# Mutating a minibinder against a DUF2271 domain-containing protein

The target is a DUF2271 domain-containing protein from Flavobacteriales.

Target sequence: MKTGILSILILTLFGLTNEKTDNSKGFECSIVATKSTYEIGETPEITVAIKNNSGKDIYLIGSLDASEKQWRSPYCYFNIEKPKNDSLPITGRCGNMNSLRKEDFKLVKSGEIFNPYQSIDGYGFFGSYEIGRKENFQNPGKYKITFHYSTKSTKLDDYLGDGSENTELRELFNKMPNIELTSNTIEIEIKK

Starting binder: MEEVKRELERRLEEAFEESKNGEEFFKKAKRVIREIIEENDLSEEEKRYIFSVFYERVFEYLR

The two are predicted to dock like this:
């Protein structure tokens, strides 16, 4: 039997059983705020938890520079539904993106919780600029907030920033699932 | 490691009991996890585990 025929059959079967949506089913993404009511210009402090229920030990990358703007994978951002639509100036960052490092990959064992904004050793992941932006929270009313996380890109180059691929990064990347997660929605209220 | 986990859980419970609201609790909780990391010579793997415990308990208290 020709090796090519077997390879085609294997690839076809693999493709049918490994859709992105199915890969995401092993993970739960949740957010919680510290309180439900805030004052004008106060920003909510929100904790993110990605729980690994996949039954496997895997790696994930935390929030990197440009992750929030979806210019770099992983995508890692909040959607803020405001009571009044305001068109705030886009806060552009001109310049380089930090090189992806092996330390940016975090092991998440089965049953463990990963926070993409938390640093273990003081070398931080990038926090959400938009959640911390008090101008987003100037209007009284109810805000709905949802968090999104995506490692759906299968191209390591989309994660590298200004860095270069190496064997160690490739090996870690191969242990990272390609997932797309949406959290619960929380509602907060801004009062006068 | 079990001893560190129990101490973390004890201090988080104390922080919750002493706090008037979730904002005060979370401020104390962040101090607790920082202190736990500083007081113990934990490997990278051990830190990862302890942060997983921390977030699980914090979510339970804030939910």
């Amino acid at each position: 039997m020709k090796t090519g025929i077997l390879s085609i059959l294997i690839l076809t079967l693999f493709g049918l059983t490994n859709e992105k949506t199915d890969n995401s089913k092993g993970f739960e993404c949740s957010i919680v705020a510290t309180k439900s009511t805030y004052e004008i210009g106060e920003t909510p402090e929100i904790t993110v938890a990605i729980k690994n229920n996949s039954g496997k030990d895997i790696y994930l990358i935390g929030s990197l520079d440009a992750s929030e703007k979806q210019w770099r994978s992983p995508y890692c951002y909040f959607n803020i539904e405001k009571p009044k639509n305001d068109s705030l100036p886009i806060t552009g960052r001109c310049g380089n993106m930090n090189s992806l490092r092996k330390e940016d990959f975090k092991l998440v064992k089965s049953g463990e919780i990963f926070n993409p904004y938390q640093s273990i050793d003081g070398y931080g992941f990038f926090g959400s600029y938009e959640i911390g932006r008090k101008e987003n929270f100037q209007n009284p009313g109810k805000y709905k907030i949802t968090f999104h996380y995506s490692t759906k890109s299968t191209k390591l180059d989309d994660y590298l920033g200004d860095g270069s691929e190496n064997t160690e990064l490739r090996e870690l990347f191969n242990k990272m699932p390609n997932i797309e997660l949406t959290s619960n929605t929380i509602e907060i209220e801004i009062k006068k | 490691m079990e001893e560190v986990k129990r101490e973390l859980e004890r201090r988080l419970e104390e922080a919750f009991e002493e706090s008037k609201n979730g904002e005060e609790f979370f401020k104390k909780a962040k101090r607790v996890i920082r202190e736990i990391i500083e007081e113990n010579d934990l490997s990278e793997e051990e830190k990862r585990y302890i942060f997983s415990v921390f977030y699980e308990r914090v979510f339970e208290y804030l939910r």

Every structure here, and every rise, fall or lack of change in affinity, is estimated by computation rather than measured.

## Helix 3 and the target strand around I113

With the starting binder as the template, what does S52→Y in helix 3 do? Predicted affinity decreases. The serine rests against the target's E112 and hydrogen-bonds to the backbone of its I113, whereas tyrosine keeps only the E112 contact. Binder Y55 also loses its contact with target T47 and its hydrogen bonds to N115 and Q118. Binder R48 gains a salt bridge to target E112 but comes close to the like-charged K109. The ring probably needs more room than this site offers.

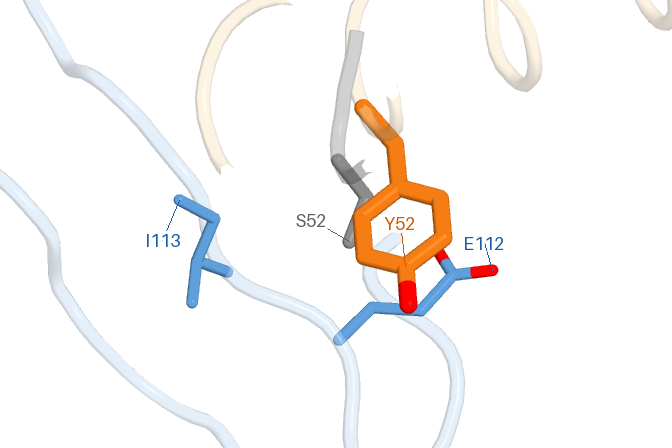
S52→Y beside target E112 and I113, with the old side chain in gray, the new one in orange and target residues in blue. Dashes in these pictures mark polar contacts in a single prediction; the description keeps to bonds found in a majority of the models.

How do K47→R, S52→A and E56→M, all in helix 3, fare together? Predicted binding is much weaker. Alanine has no hydroxyl to bond with the target's I113 backbone and only grazes E112 and I113. R47 makes no lasting contact where lysine brushed target D121, while M56 lies against I113 as glutamate did. Binder R48 again pairs with E112 and nears K109. The lost hydrogen bond may matter, but this candidate cannot separate the three mutations.

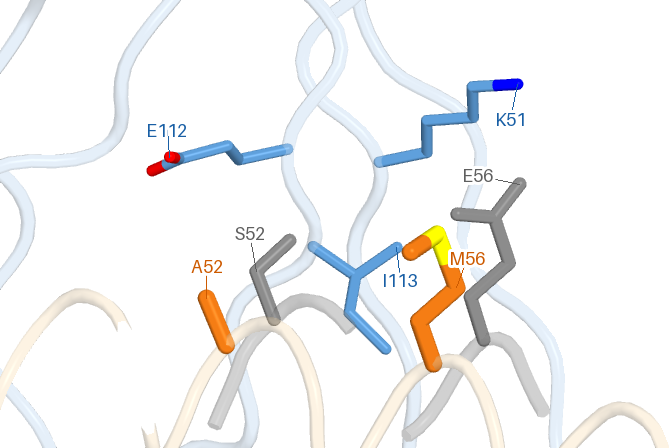
S52→A and E56→M with target K51, E112 and I113.

What happens with S52→W? Predicted affinity falls sharply. The binder can no longer be placed reliably on the target, so there are no new contacts to compare with those of the serine. Taken together, the three replacements suggest that position 52 needs a side chain both small enough to fit and able to bond to the target's backbone.

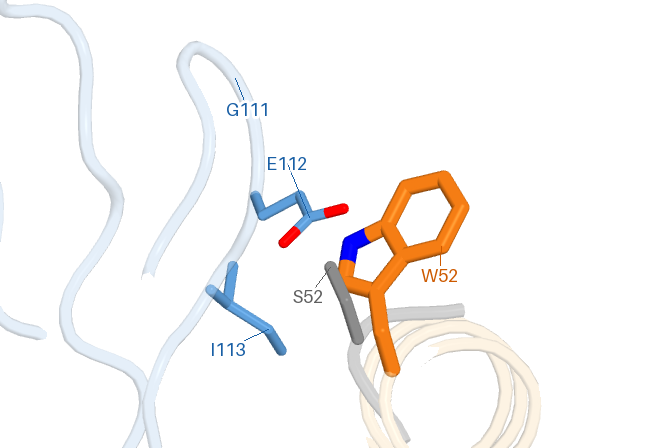
S52→W with target G111, E112 and I113.

One turn earlier in the helix, what is the effect of Y49→S? Predicted affinity increases, and this candidate becomes the template. Tyrosine and serine each make only glancing contact with the target's E112, so the contacts do not explain the gain. A small polar residue may simply be easier to accommodate at this edge.

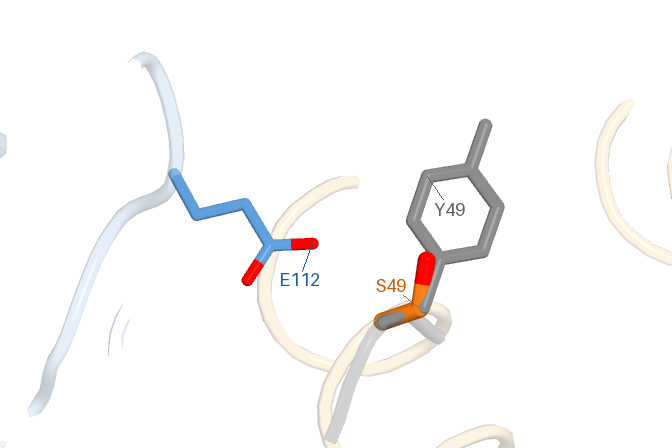
Y49→S near target E112.

## The binder's C-terminus and the face of helices 2 and 3

What does R63→W do at the binder's C-terminus? Predicted binding is weaker. The arginine only skims the target's V32, and tryptophan settles against its N184 instead. That new contact brings no net benefit, perhaps because a large hydrophobic ring is less suited to a chain end than a charged side chain.

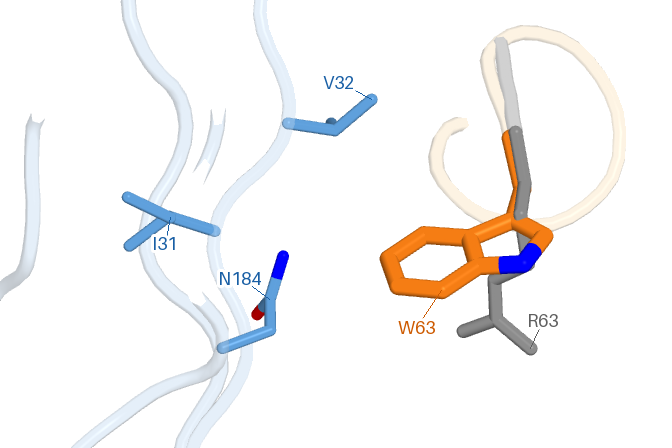
R63→W with target I31, V32 and N184.

How does the template respond to K30→E in helix 2 combined with F51→M and Y55→Q in helix 3? Predicted affinity is far lower. Reversing the charge at position 30 removes the salt bridge to the target's E45 and leaves only faint contact with its Y123 and F125. M51 keeps target Q118 but loses I120. Q55 makes only light contacts, giving up the tyrosine's close fit and its hydrogen bonds to N115 and Q118.

Elsewhere, binder F54 meets target F125, binder F59 leaves V48, and binder E23 approaches the target's like-charged E45. The binder appears to shift, and no single mutation can be blamed.

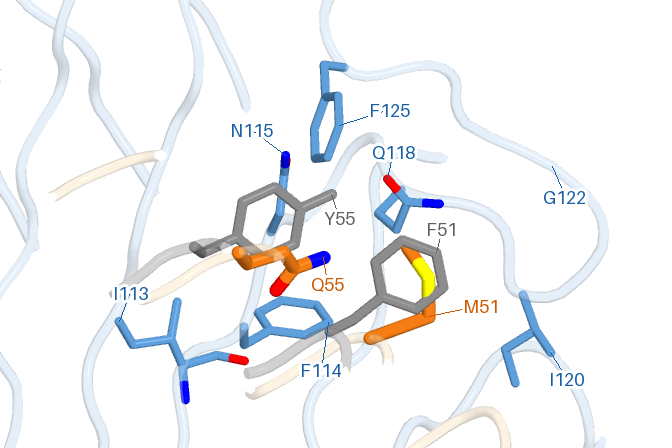
Y55→Q and F51→M with target I113, F114, N115, Q118, I120, G122 and F125.

## Helix 2 at the T34 loop, and along helix 3

What follows from E23→D, which shortens a helix 2 side chain by one carbon? Predicted affinity decreases steeply. Both acids lie against the target's K35, form a salt bridge with it and sit near its E42. The difference is at target T34, where a backbone-to-backbone hydrogen bond gives way to a different hydrogen bond. That main-chain pairing may help to position helix 2, and keeping the charge is not enough.

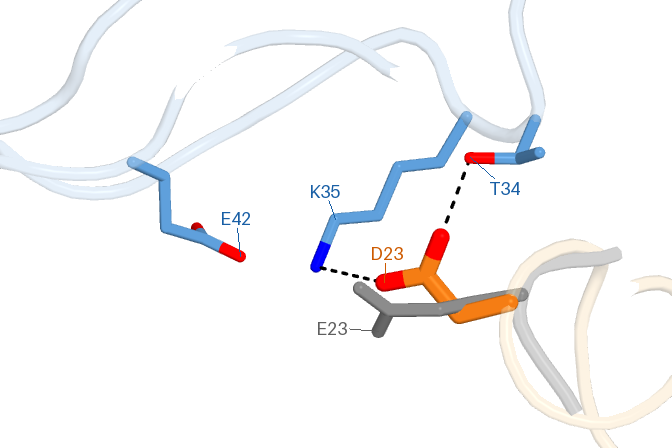
E23→D with target T34, K35 and E42.

What does E56→M do on its own? Predicted binding is much weaker. Both side chains rest on the target's I113, so the contacts offer no clear reason, though the lost negative charge may matter. This mutation alone could account for the drop seen when it accompanied K47→R and S52→A, which makes that candidate weak evidence against alanine at 52.

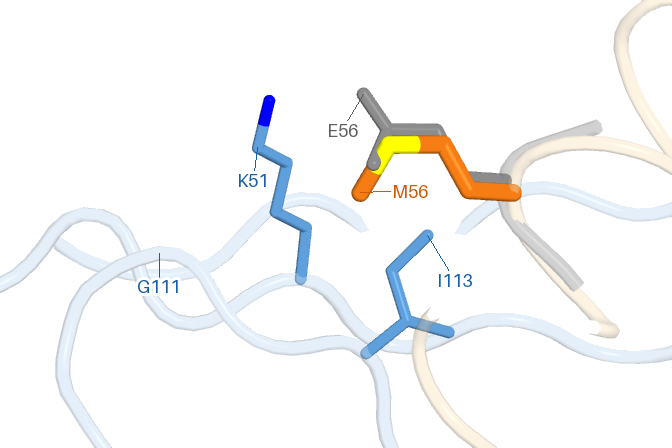
E56→M with target K51, G111 and I113.

How does G22→T, at the start of helix 2, fare? Predicted affinity drops a long way. Glycine is only just in reach of the target's T34. Threonine hydrogen-bonds to that residue's backbone, but binder L62 loses its own contact with T34. A branched side chain may crowd the loop or strain a backbone shape that suits glycine, costing more than the new bond returns.

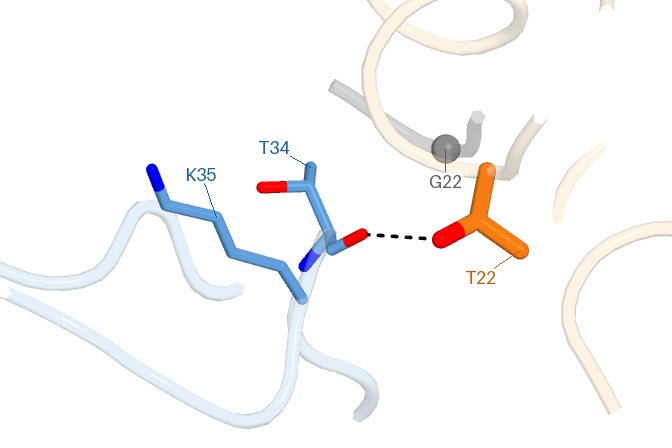
G22→T with target T34 and K35.

What is the result of F59→D, late in helix 3? Predicted affinity is far lower, and the model finds no dependable binding arrangement. In the template, the phenylalanine covers the target's S30, I31, V32, T47, V48 and A49, a patch spanning two strands. None of these residues is charged, so a short carboxylate would probably shed water there with no opposite charge to compensate.

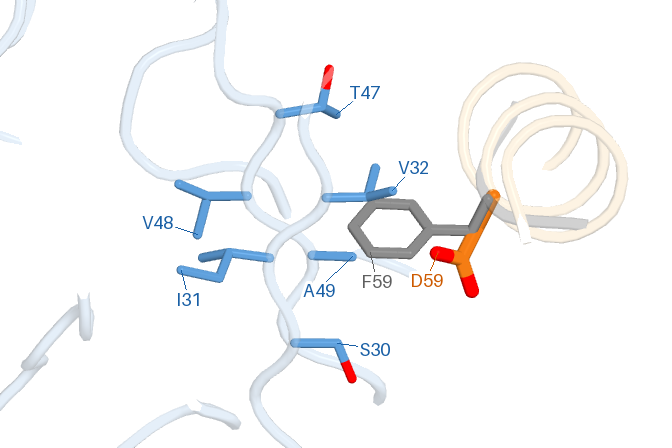
F59→D, laid onto the template's pose, with target S30, I31, V32, T47, V48 and A49.

What about K47→G, early in the same helix? Predicted affinity decreases. Lysine and glycine both have only marginal contact with the target's I120, so the interface shows no obvious cause. Glycine tends to destabilize helices, which may contribute.

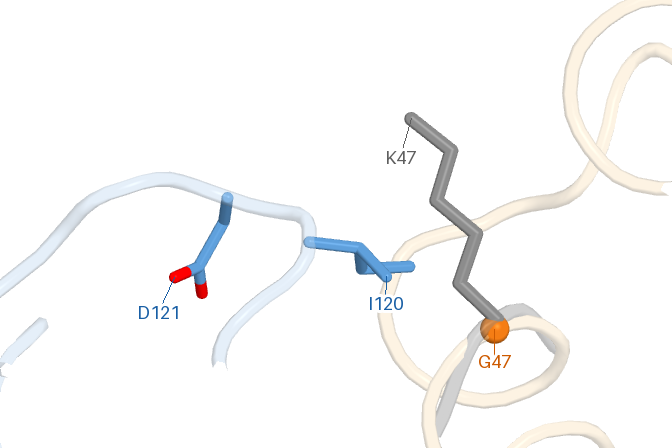
K47→G near target I120 and D121.

How does the hydrophobic exchange L62→M, at the end of helix 3, turn out? Predicted binding is far weaker. Methionine sits against the target's V32 and T34 just as leucine does, and binder E56 even gains a salt bridge to target K51. The contacts do not account for the loss. Leucine's branched shape may fill the site better than a flexible, unbranched chain.

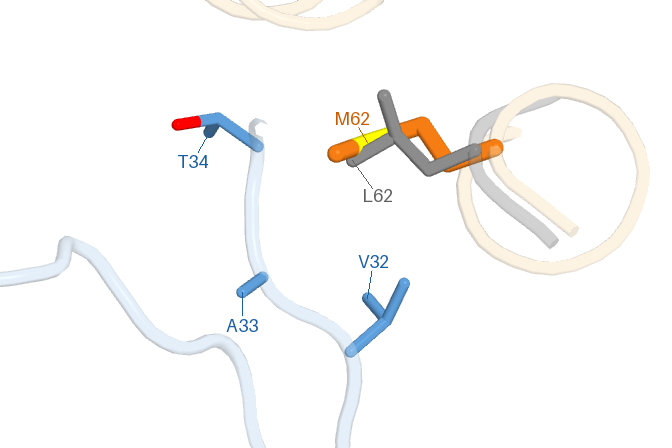
L62→M with target V32, A33 and T34.

## The I120 loop and the neighboring strands

What does E44→N do at the start of helix 3? Predicted affinity is higher, and the mutation joins Y49→S in the template. Glutamate only brushes the target's I120, while asparagine nestles against it, although binder Y55 loses its contact with I113. A shorter, neutral side chain plausibly suits a loop that presents a hydrophobic isoleucine next to the acidic D121.

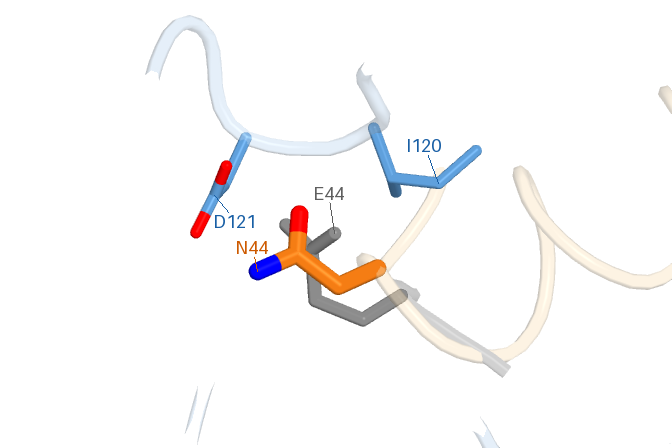
E44→N with target I120 and D121.

How do K30→Y, R48→I and Y55→Q perform as a set? Predicted affinity decreases greatly, and the binder's position on the target becomes uncertain. In the template, K30 forms a salt bridge with the target's E45, R48 lies along L107 and bonds to its backbone, and Y55 touches T47 and hydrogen-bonds to N115 and Q118. The replacements remove two positive charges and the ring at 55. Y55→Q now appears in two much weaker candidates, but both also change K30, so its own cost is unknown.

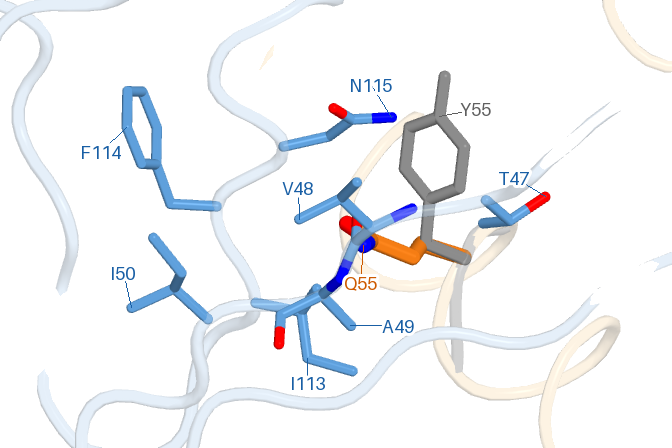
Y55→Q, laid onto the template's pose, with target T47, V48, A49, I50, I113, F114 and N115.

What comes of R48→Q, F51→Y and F59→Q, all along helix 3? Predicted binding is stronger, and all three enter the template. Q48 hydrogen-bonds to the target's I113 backbone, where arginine used that of L107. Y51 keeps the ring's contacts with target Q118 and I120 and adds a hydrogen bond to Q118.

Q59 gives up target I31 but still lies on V32 and A49, and it hydrogen-bonds to S30, to T47 and to the T47 backbone. Unlike aspartate, glutamine is neutral and can both donate and accept hydrogen bonds, which may suit this partly polar patch. Binder F26 also reaches T47, and the binder's E45 settles against target L107 and K109. The gain belongs to the trio, since none is tested alone.

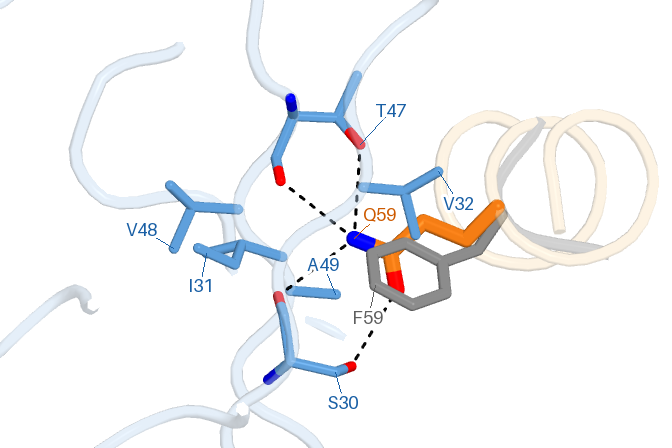
F59→Q with target S30, I31, V32, T47, V48 and A49.

What does K30→S in helix 2 do to this template? Predicted affinity is much lower, with no trustworthy placement of the binder. Serine is too short to stand in for lysine and has no charge to pair with the target's E45. Here position 30 changes alone, which supports the inference that its salt bridge is an anchor and fits the earlier losses involving glutamate and tyrosine.

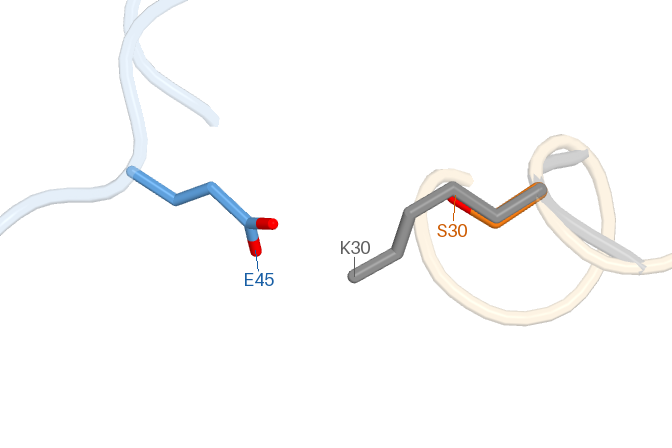
K30→S, laid onto the template's pose, with target E45.

And what is the effect of K47→N in helix 3? Predicted affinity decreases. Asparagine keeps the contact that lysine now makes with the target's I120, but binder N44 loses that residue, Y51 loses its hydrogen bond to Q118, and Y55 leaves target T47. Like glycine, asparagine is uncharged and favors helices less than lysine does, so position 47 may act partly by holding its neighbors in place.

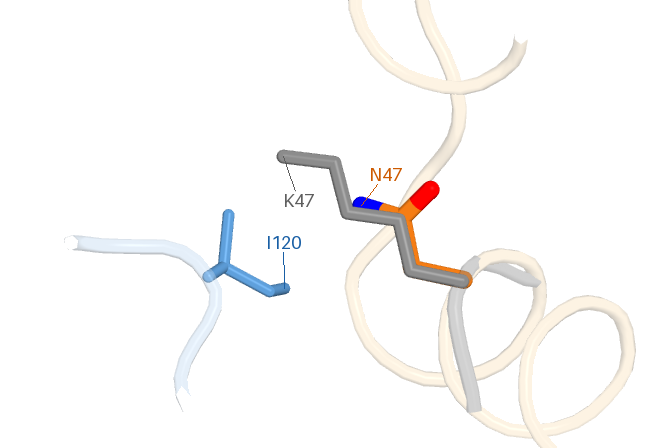
K47→N beside target I120.

## The interface as a whole

The best design carries E44→N, R48→Q, Y49→S, F51→Y and F59→Q. Its predicted affinity is far higher than that of the starting binder, and its interface is modelled with confidence.

Best design: MEEVKRELERRLEEAFEESKNGEEFFKKAKRVIREIIEENDLSNEEKQSIYSVFYERVQEYLR

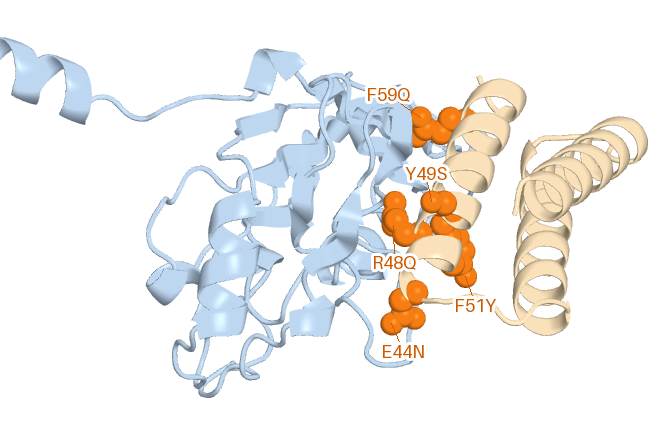
The final complex, with the target in pale blue, the binder in pale orange and the side chains that differ from the start as orange spheres.

On helix 2, the predictions favor glycine at 22, glutamate at 23 beside the target's K35, and lysine at 30 paired with its E45. Binder F26, never varied, covers target T34, E45 and T47.

On helix 3, they favor serine at 52 bonded to the target's I113 backbone, serine at 49, which in this design bonds to E112, and neutral asparagine at 44 with lysine at 47 against I120. Glutamate at 56 pairs with target K51, the binder's unvaried E45 pairs with K109, and leucine at 62 covers V32 and T34. Tyrosine at 55 bonds to N115 and Q118, though it is never changed alone. Glutamines at 48 and 59 and tyrosine at 51 are favored as a group, supplying neutral hydrogen-bond partners for the target's I113, S30, T47 and Q118.

The predictions disfavor large rings at 52 and 63, aspartate at 23 or 59, threonine at 22, methionine at 56 or 62, glycine or asparagine at 47, and loss of the lysine at 30. Even a mutation that keeps or adds a contact can weaken predicted binding if its shape or charge suits the site less well.